User: What chemical problem does this site on the aspartate/homoserine dehydrogenase NAD-binding domain-containing protein pose for a nanobody?

Target: MSQPLNIGIAGLGTVGAGLVRLVTDHGSDLATRAGRAIDITAVSARDKKADRGIDISAIPWHDDPLALAADDGIDVVVELIGGSDGVAKDLCEAAIQNGKHVERHSARRRCCPPGSGNRS

Starting binder: EVQLVESGGGLVKPGGSLRLSCAASGFTISISHMAWFRQAPGKEREFVSAIYWGGRQSYADSVKGRFTISRDNAKNSLYLQMNSLRAEDTAVYYCAAKDAGNSIYPFAYWGQGTLVTVSS

Folding the sequences together gives this model.
Amino acid sequence: MSQPLNIGIAGLGTVGAGLVRLVTDHGSDLATRAGRAIDITAVSARDKKADRGIDISAIPWHDDPLALAADDGIDVVVELIGGSDGVAKDLCEAAIQNGKHVERHSARRRCCPPGSGNRS
Amino acid sequence: EVQLVESGGGLVKPGGSLRLSCAASGFTISISHMAWFRQAPGKEREFVSAIYWGGRQSYADSVKGRFTISRDNAKNSLYLQMNSLRAEDTAVYYCAAKDAGNSIYPFAYWGQGTLVTVSS
Repeated sequence: MSQPLNIGIAGLGTVGAGLVRLVTDHGSDLATRAGRAIDITAVSARDKKADRGIDISAIPWHDDPLALAADDGIDVVVELIGGSDGVAKDLCEAAIQNGKHVERHSARRRCCPPGSGNRS
Repeated sequence: EVQLVESGGGLVKPGGSLRLSCAASGFTISISHMAWFRQAPGKEREFVSAIYWGGRQSYADSVKGRFTISRDNAKNSLYLQMNSLRAEDTAVYYCAAKDAGNSIYPFAYWGQGTLVTVSS
């Protein structure tokens, strides 16, 4: 039995809330594909009271998304706030500085971190 | 048959300290994500602190630097040391745990809570 992969989600719009539901509803299938359990360890979003169709009262919450980067319990930050600068950029930089993996919404095309991104 | 029983709550003056305990039975805490949540009257339950499988820790911004989570694997117990208490820390504090394996829900096991009142 191995430790779960601990994920922090920044941004709980449609995509982020969908990710929480996906892991909640299909976690065993995802764990089988990933070779380890996947855990939604903490989340951050602007409006804590917004109805997102998920129960966030039982999920560790950070008001400041940068706290996800500083959270020692998180292995991967999934950045779903958006934008090429501002808080999304600061979050990604901080997460990388703290040795975390970063996954972004546009990362399907791999917005080119240094040394990658061979496609156009 | 999993049980979590909190204790150590009480009345304390602002600036004071309390240590909460959570006795766990029916599972091994050293391979679980465990956490403290709290709920003030009329408010939604909110995250306070977590200790993860492997010993890594996380804190809500509002308690960072004042609260310390720990566990004693030999006693199968979780602790929350609360220092520099403030009126806004008044709440029922809940101990919570995830299953050791694939946790589909953030925290499946909850105690009944222990009341902390910070008042002059």

Model: The site is largely loops, mixing acidic side chains with small nonpolar patches, so a binder must cover the patches while compensating polar groups for the water they lose. Every structure and binding effect here is computed, not measured. Numbering is sequential along each chain, and mutations are always in the binder.

User: Binder G54 in CDR2 grazes target Q3, and I104 in CDR3 grazes target V23, T24 and S28. How does predicted affinity change with G54H plus I104N?

Model: It falls sharply, with no reliable pose. Crowding at 54 or lost hydrophobicity at 104 could be responsible; this variant cannot separate them.

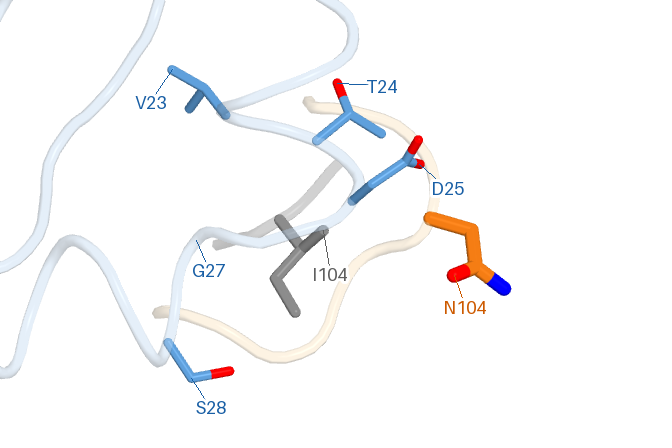
I104N overlaid on the earlier pose, with the old side chain gray, the new one orange, and target residues including V23, T24 and S28 blue. Dashes in these pictures mark polar contacts in a single prediction; only those that persist from model to model count as bonds in the text.

User: Binder R56 in CDR2 forms a salt bridge with target D75, hydrogen-bonds to the D72 backbone and rests against G73. Can I order R56Y without losing binding?

Model: No, predicted binding drops steeply, and no convincing complex forms. Neutral tyrosine probably cannot replace a cation beside this acidic loop.

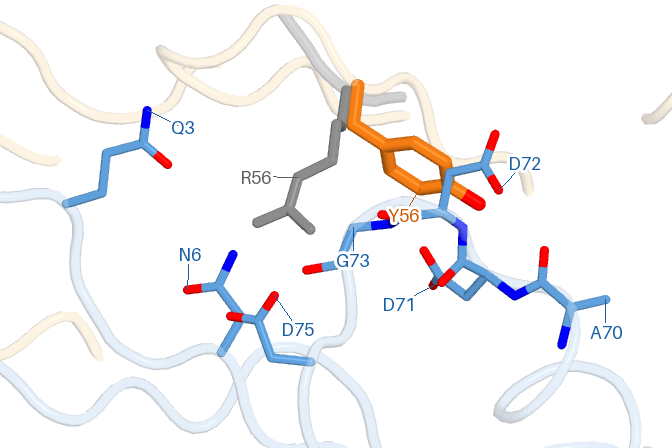
R56Y overlaid on the earlier pose, near target D72, G73 and D75.

User: Binder W53 in CDR2 covers target M1 through P4. How does W53D compare with the working design?

Model: It probably underperforms. Its placement is uncertain, but aspartate offers the target's N-terminus much less surface than an indole.

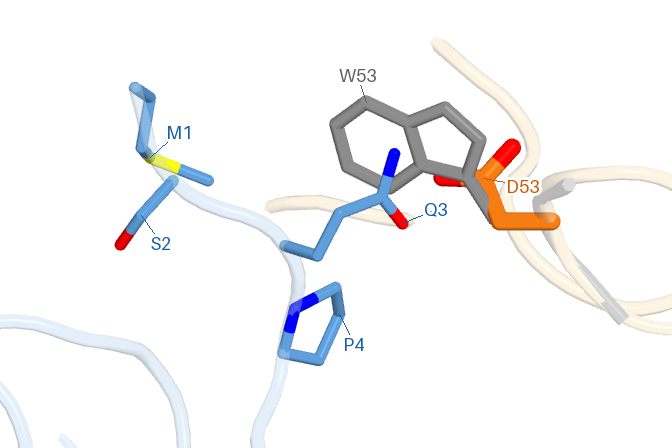
W53D beside target M1 through P4.

User: Binder K98 in CDR3 forms a salt bridge with target D39. Where does K98R land?

Model: Far below the working design in predicted binding, without a dependable pose. The charge is conserved, so lysine's size or geometry seems to matter.

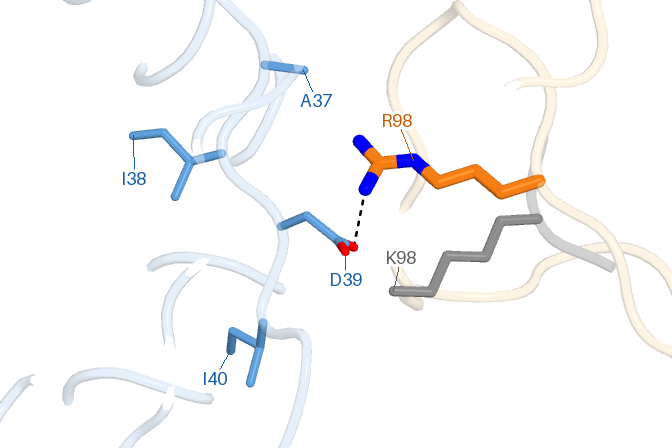
K98R beside target A37 through I40.

User: Binder H33 in CDR1 touches target P4 and hydrogen-bonds to N6. What does H33R do to predicted affinity?

Model: It falls sharply, leaving the pose unresolved. Arginine may be too long for the space the compact ring occupies.

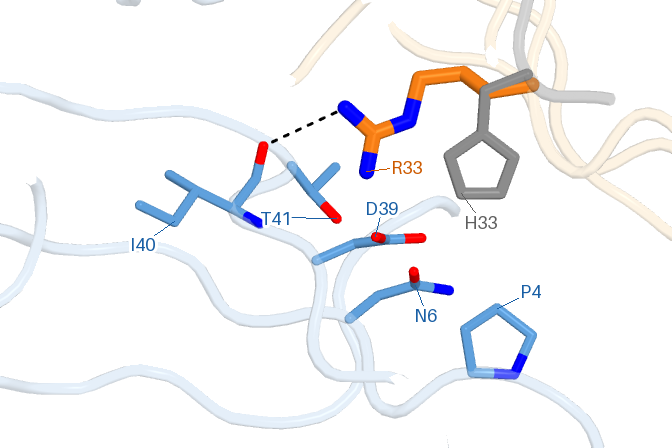
H33R near target P4, N6 and D39.

User: Binder P106 in CDR3 sits against target A58 and I59. Is P106H safe to order?

Model: Yes, binding is expected to improve, and this becomes the working design. H106 still touches target A58. Binder S103 and F107 gain hydrogen bonds to the backbones of target I38 and A58, respectively, and binder Y105 reaches target I54. Removing proline's constraint may let the loop settle better.

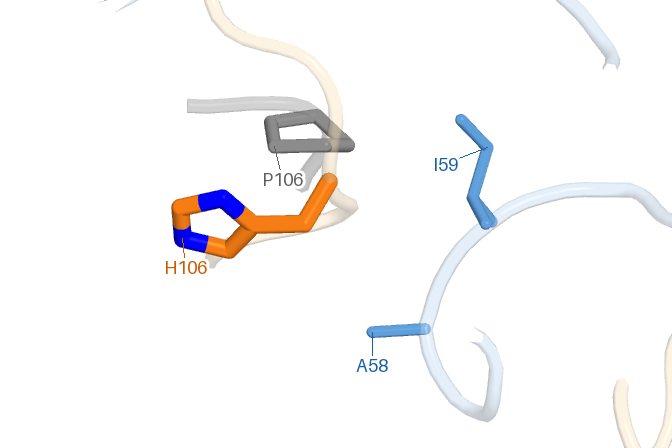
P106H beside target A58 and I59.

User: Binder I31 in CDR1 has no lasting contact, while W53 covers the target's N-terminus. Evaluate I31D with W53D.

Model: The pair probably underperforms the working design. D53 touches target Q3 and bonds to N6, but binder H33 loses its own bond there, and the recent S103 and Y105 contacts disappear. Losing the indole is a plausible cause, though I31D may contribute.

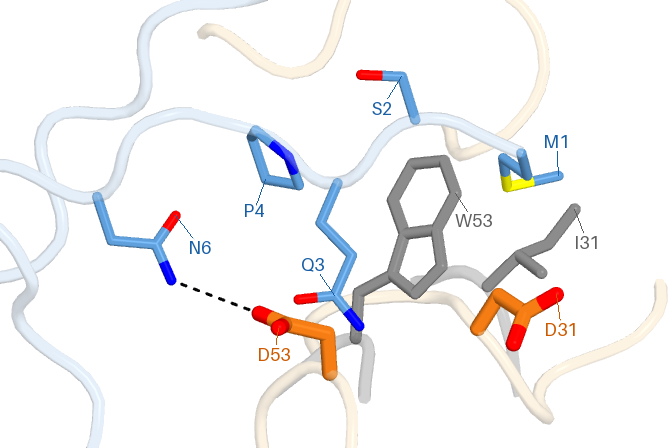
W53D, from the variant with I31D, near target M1 through P4 and N6.

User: Binder F107 lies on target P60 and shares a backbone hydrogen bond with target A58. Where does F107Y land?

Model: Far below the working design, by prediction. No trustworthy pose emerges to explain why one hydroxyl costs so much here.

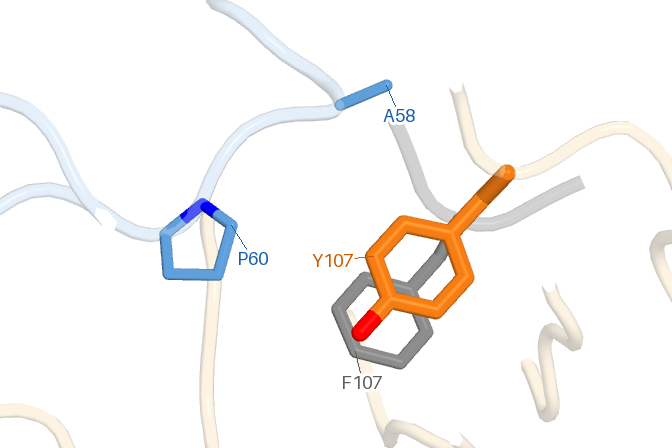
F107Y beside target A58 and P60.

User: Returning to the tryptophan over target M1 through P4, how does W53N change predicted affinity?

Model: It falls steeply, with no settled pose. Asparagine is neutral, which suggests that aspartate's charge is not the whole problem at this position.

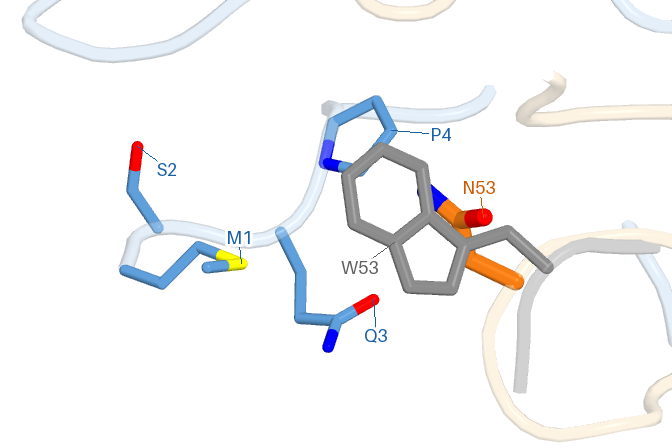
W53N beside target M1 through P4.

User: With H106 in place, can I order W53D alone at that same contact?

Model: No, predicted binding drops. D53 only skims target Q3 and P4. Binder E46, F47 and S58 gain contacts with target K48, W61 and H62, while binder S103 and Y105 lose some, suggesting a shift that fails to compensate.

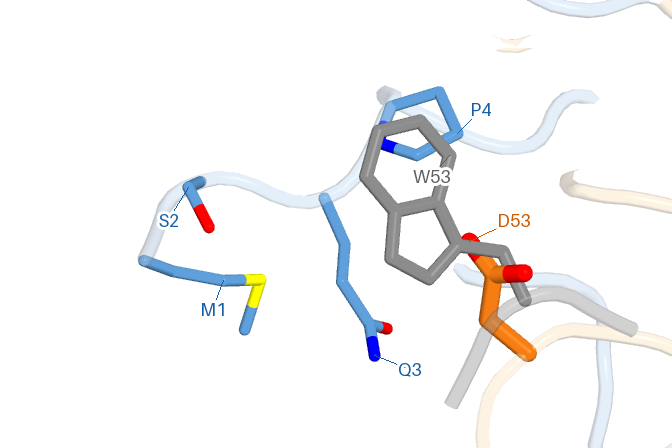
W53D near target M1 through P4.

User: Binder A100 in CDR3 makes no consistent contact. Evaluate A100I.

Model: It probably outperforms the working design and is carried forward. I100 reaches target P4, and this added nonpolar contact apparently outweighs losing the bond from binder S103 to target I38.

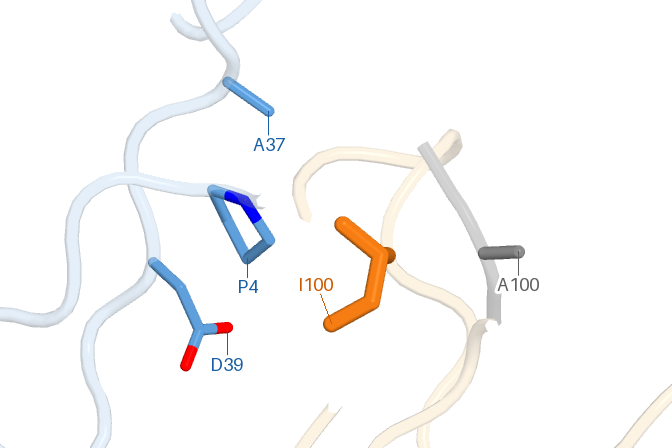
A100I near target P4, A37 and D39.

User: Binder Y52 in CDR2 touches target T41 and G73, and F107 still meets target A58 and P60. Where does Y52V with F107Y land?

Model: Above the working design in predicted binding, so both mutations stay. V52 retains target G73, and Y107 retains P60 without the backbone bond. Binder F37, I100 and Y105 gain contacts with target P60, D39 and G27, while binder R45 and S58 lose hydrogen bonds. Smaller valine may permit a seating that accommodates Y107, but I100 is also new since F107Y alone, so the credit cannot be assigned.

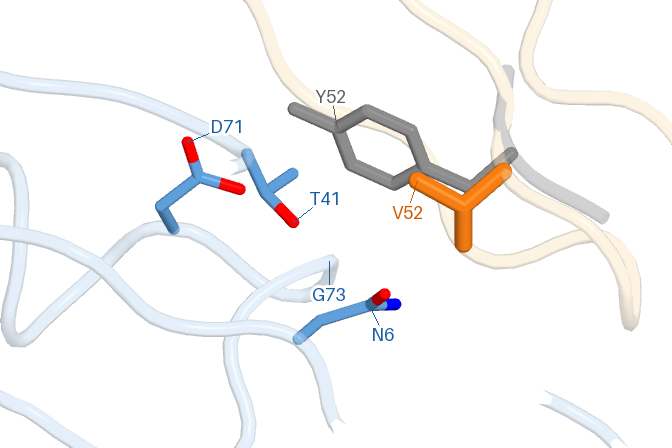
Y52V near target N6, T41, D71 and G73.

User: Binder G101 in CDR3 brushes target M1. Describe the effect of G101T.

Model: Predicted affinity holds steady, and the working design keeps glycine. T101 rests against target M1 and hydrogen bonds appear elsewhere, but binder Y105 leaves target A37. These changes may cancel out.

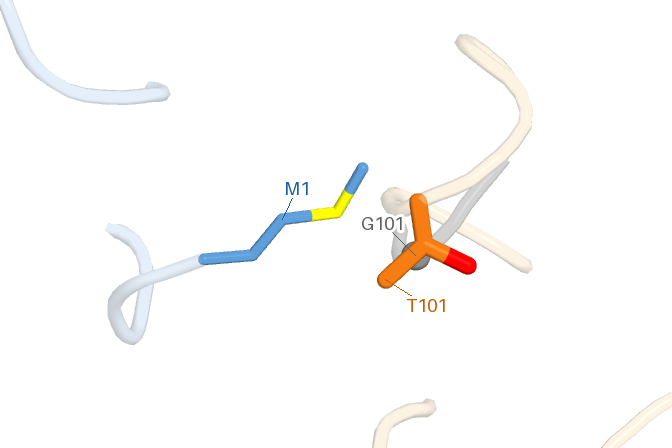
G101T beside target M1.

User: Binder K98 now bonds to the backbone of target I40 as well as pairing with D39. Can I safely order K98T?

Model: No, expect a large loss of binding, with no credible pose. Short, neutral threonine presumably cannot supply either interaction.

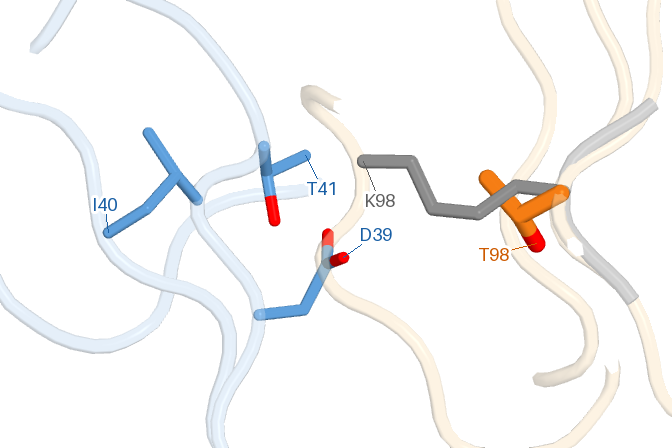
K98T overlaid on the earlier pose, near target D39, I40 and T41.

User: Binder W53 still spans target M1 through P4. How does W53D compare in this background?

Model: It probably underperforms the working design. D53 touches target P4 and bonds to N6, but binder H33 loses both contacts, so aspartate seems merely to take over its neighbor's partners.

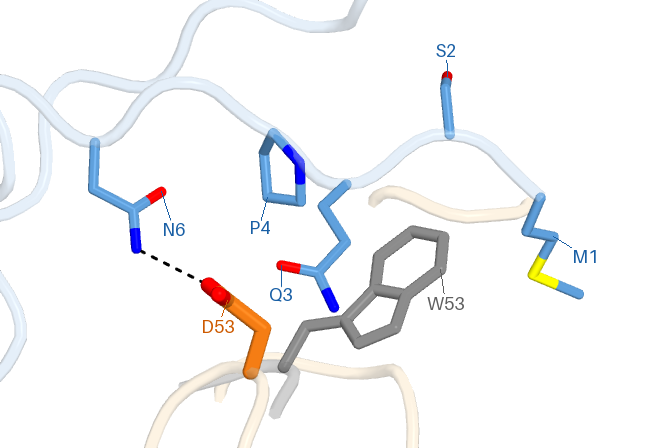
W53D near target M1 through P4 and N6.

User: Binder Q57 in CDR2 lightly touches target D71 through G73. Where does Q57K land when paired with W53H at the N-terminal contact?

Model: Below the working design, by prediction. H53 covers only target Q3 and P4, and K57 stays marginal despite the nearby acids. The smaller ring may be responsible, though neither mutation is isolated.

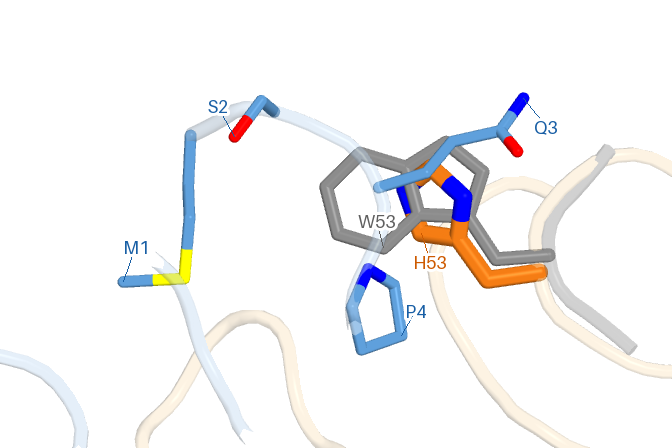
W53H beside target M1 through P4.

User: Binder W53 meets the target's N-terminus, and R56 its acidic loop. How does predicted affinity respond to W53H with R56T?

Model: It falls sharply, and no reliable complex emerges. Losing the salt bridge to target D75 plausibly adds to the cost of a smaller ring.

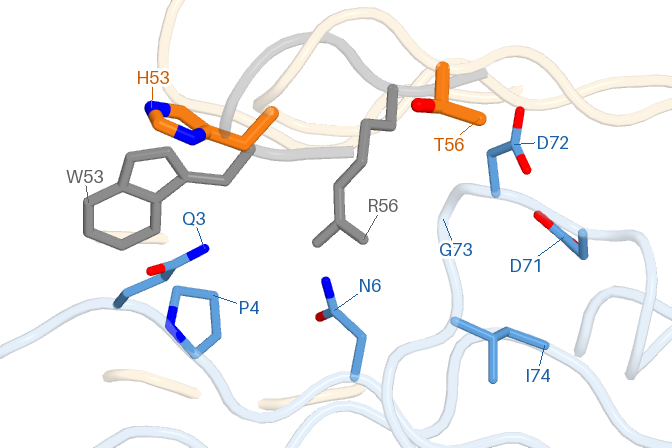
R56T and W53H near target Q3, P4, D72 and G73.

User: Binder V52 rests on target G73. Where does V52N land?

Model: Far below the working design in predicted binding. N52 scarcely reaches target G73, and binder H33, F37 and I100 lose contacts with target P4, P60 and D39. The position seems to need nonpolar surface, which valine and tyrosine both offer.

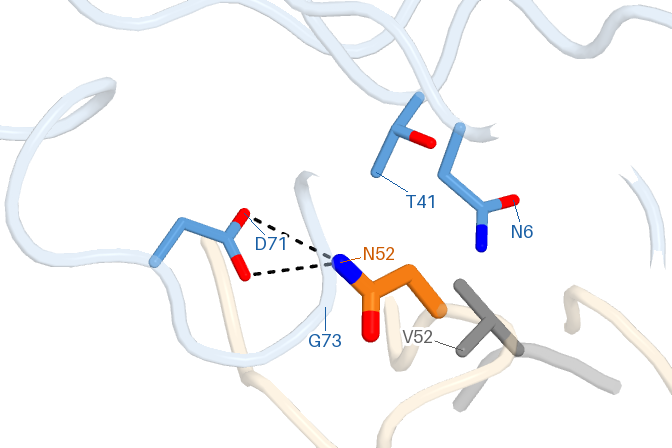
V52N near target N6, T41, D71 and G73.

User: Which design ranks best overall, and what does this target want?

Model: The best carries Y52V, A100I, P106H and F107Y. It is predicted to bind far better than the start, with a confidently modelled interface.

Final binder: EVQLVESGGGLVKPGGSLRLSCAASGFTISISHMAWFRQAPGKEREFVSAIVWGGRQSYADSVKGRFTISRDNAKNSLYLQMNSLRAEDTAVYYCAAKDIGNSIYHYAYWGQGTLVTVSS

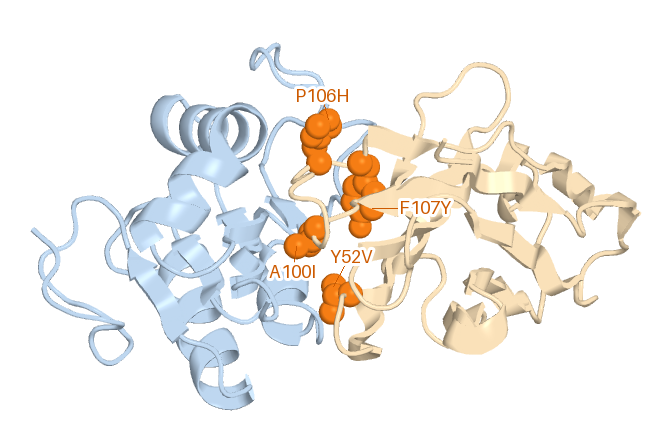
The final complex, with the target pale blue, the binder pale orange and the mutated side chains as orange spheres.

The predictions favor specific cations facing the target's acids: binder K98 at D39 and binder R56 at D75. They also favor broad tryptophan at 53 over the target's N-terminus, with compact H33 and hydrophobic I100 on target P4. Binder F37, F47, Y107 and W110 supply aromatic cover for target A58 through P60, though Y107 is favored only alongside V52 and I100. Histidine is preferred to proline at 106, and in the final model it touches target T24.

They disfavor small polar residues at 53, arginine at 33 or 98, asparagine at 52, and removing the charge at 56 or 98.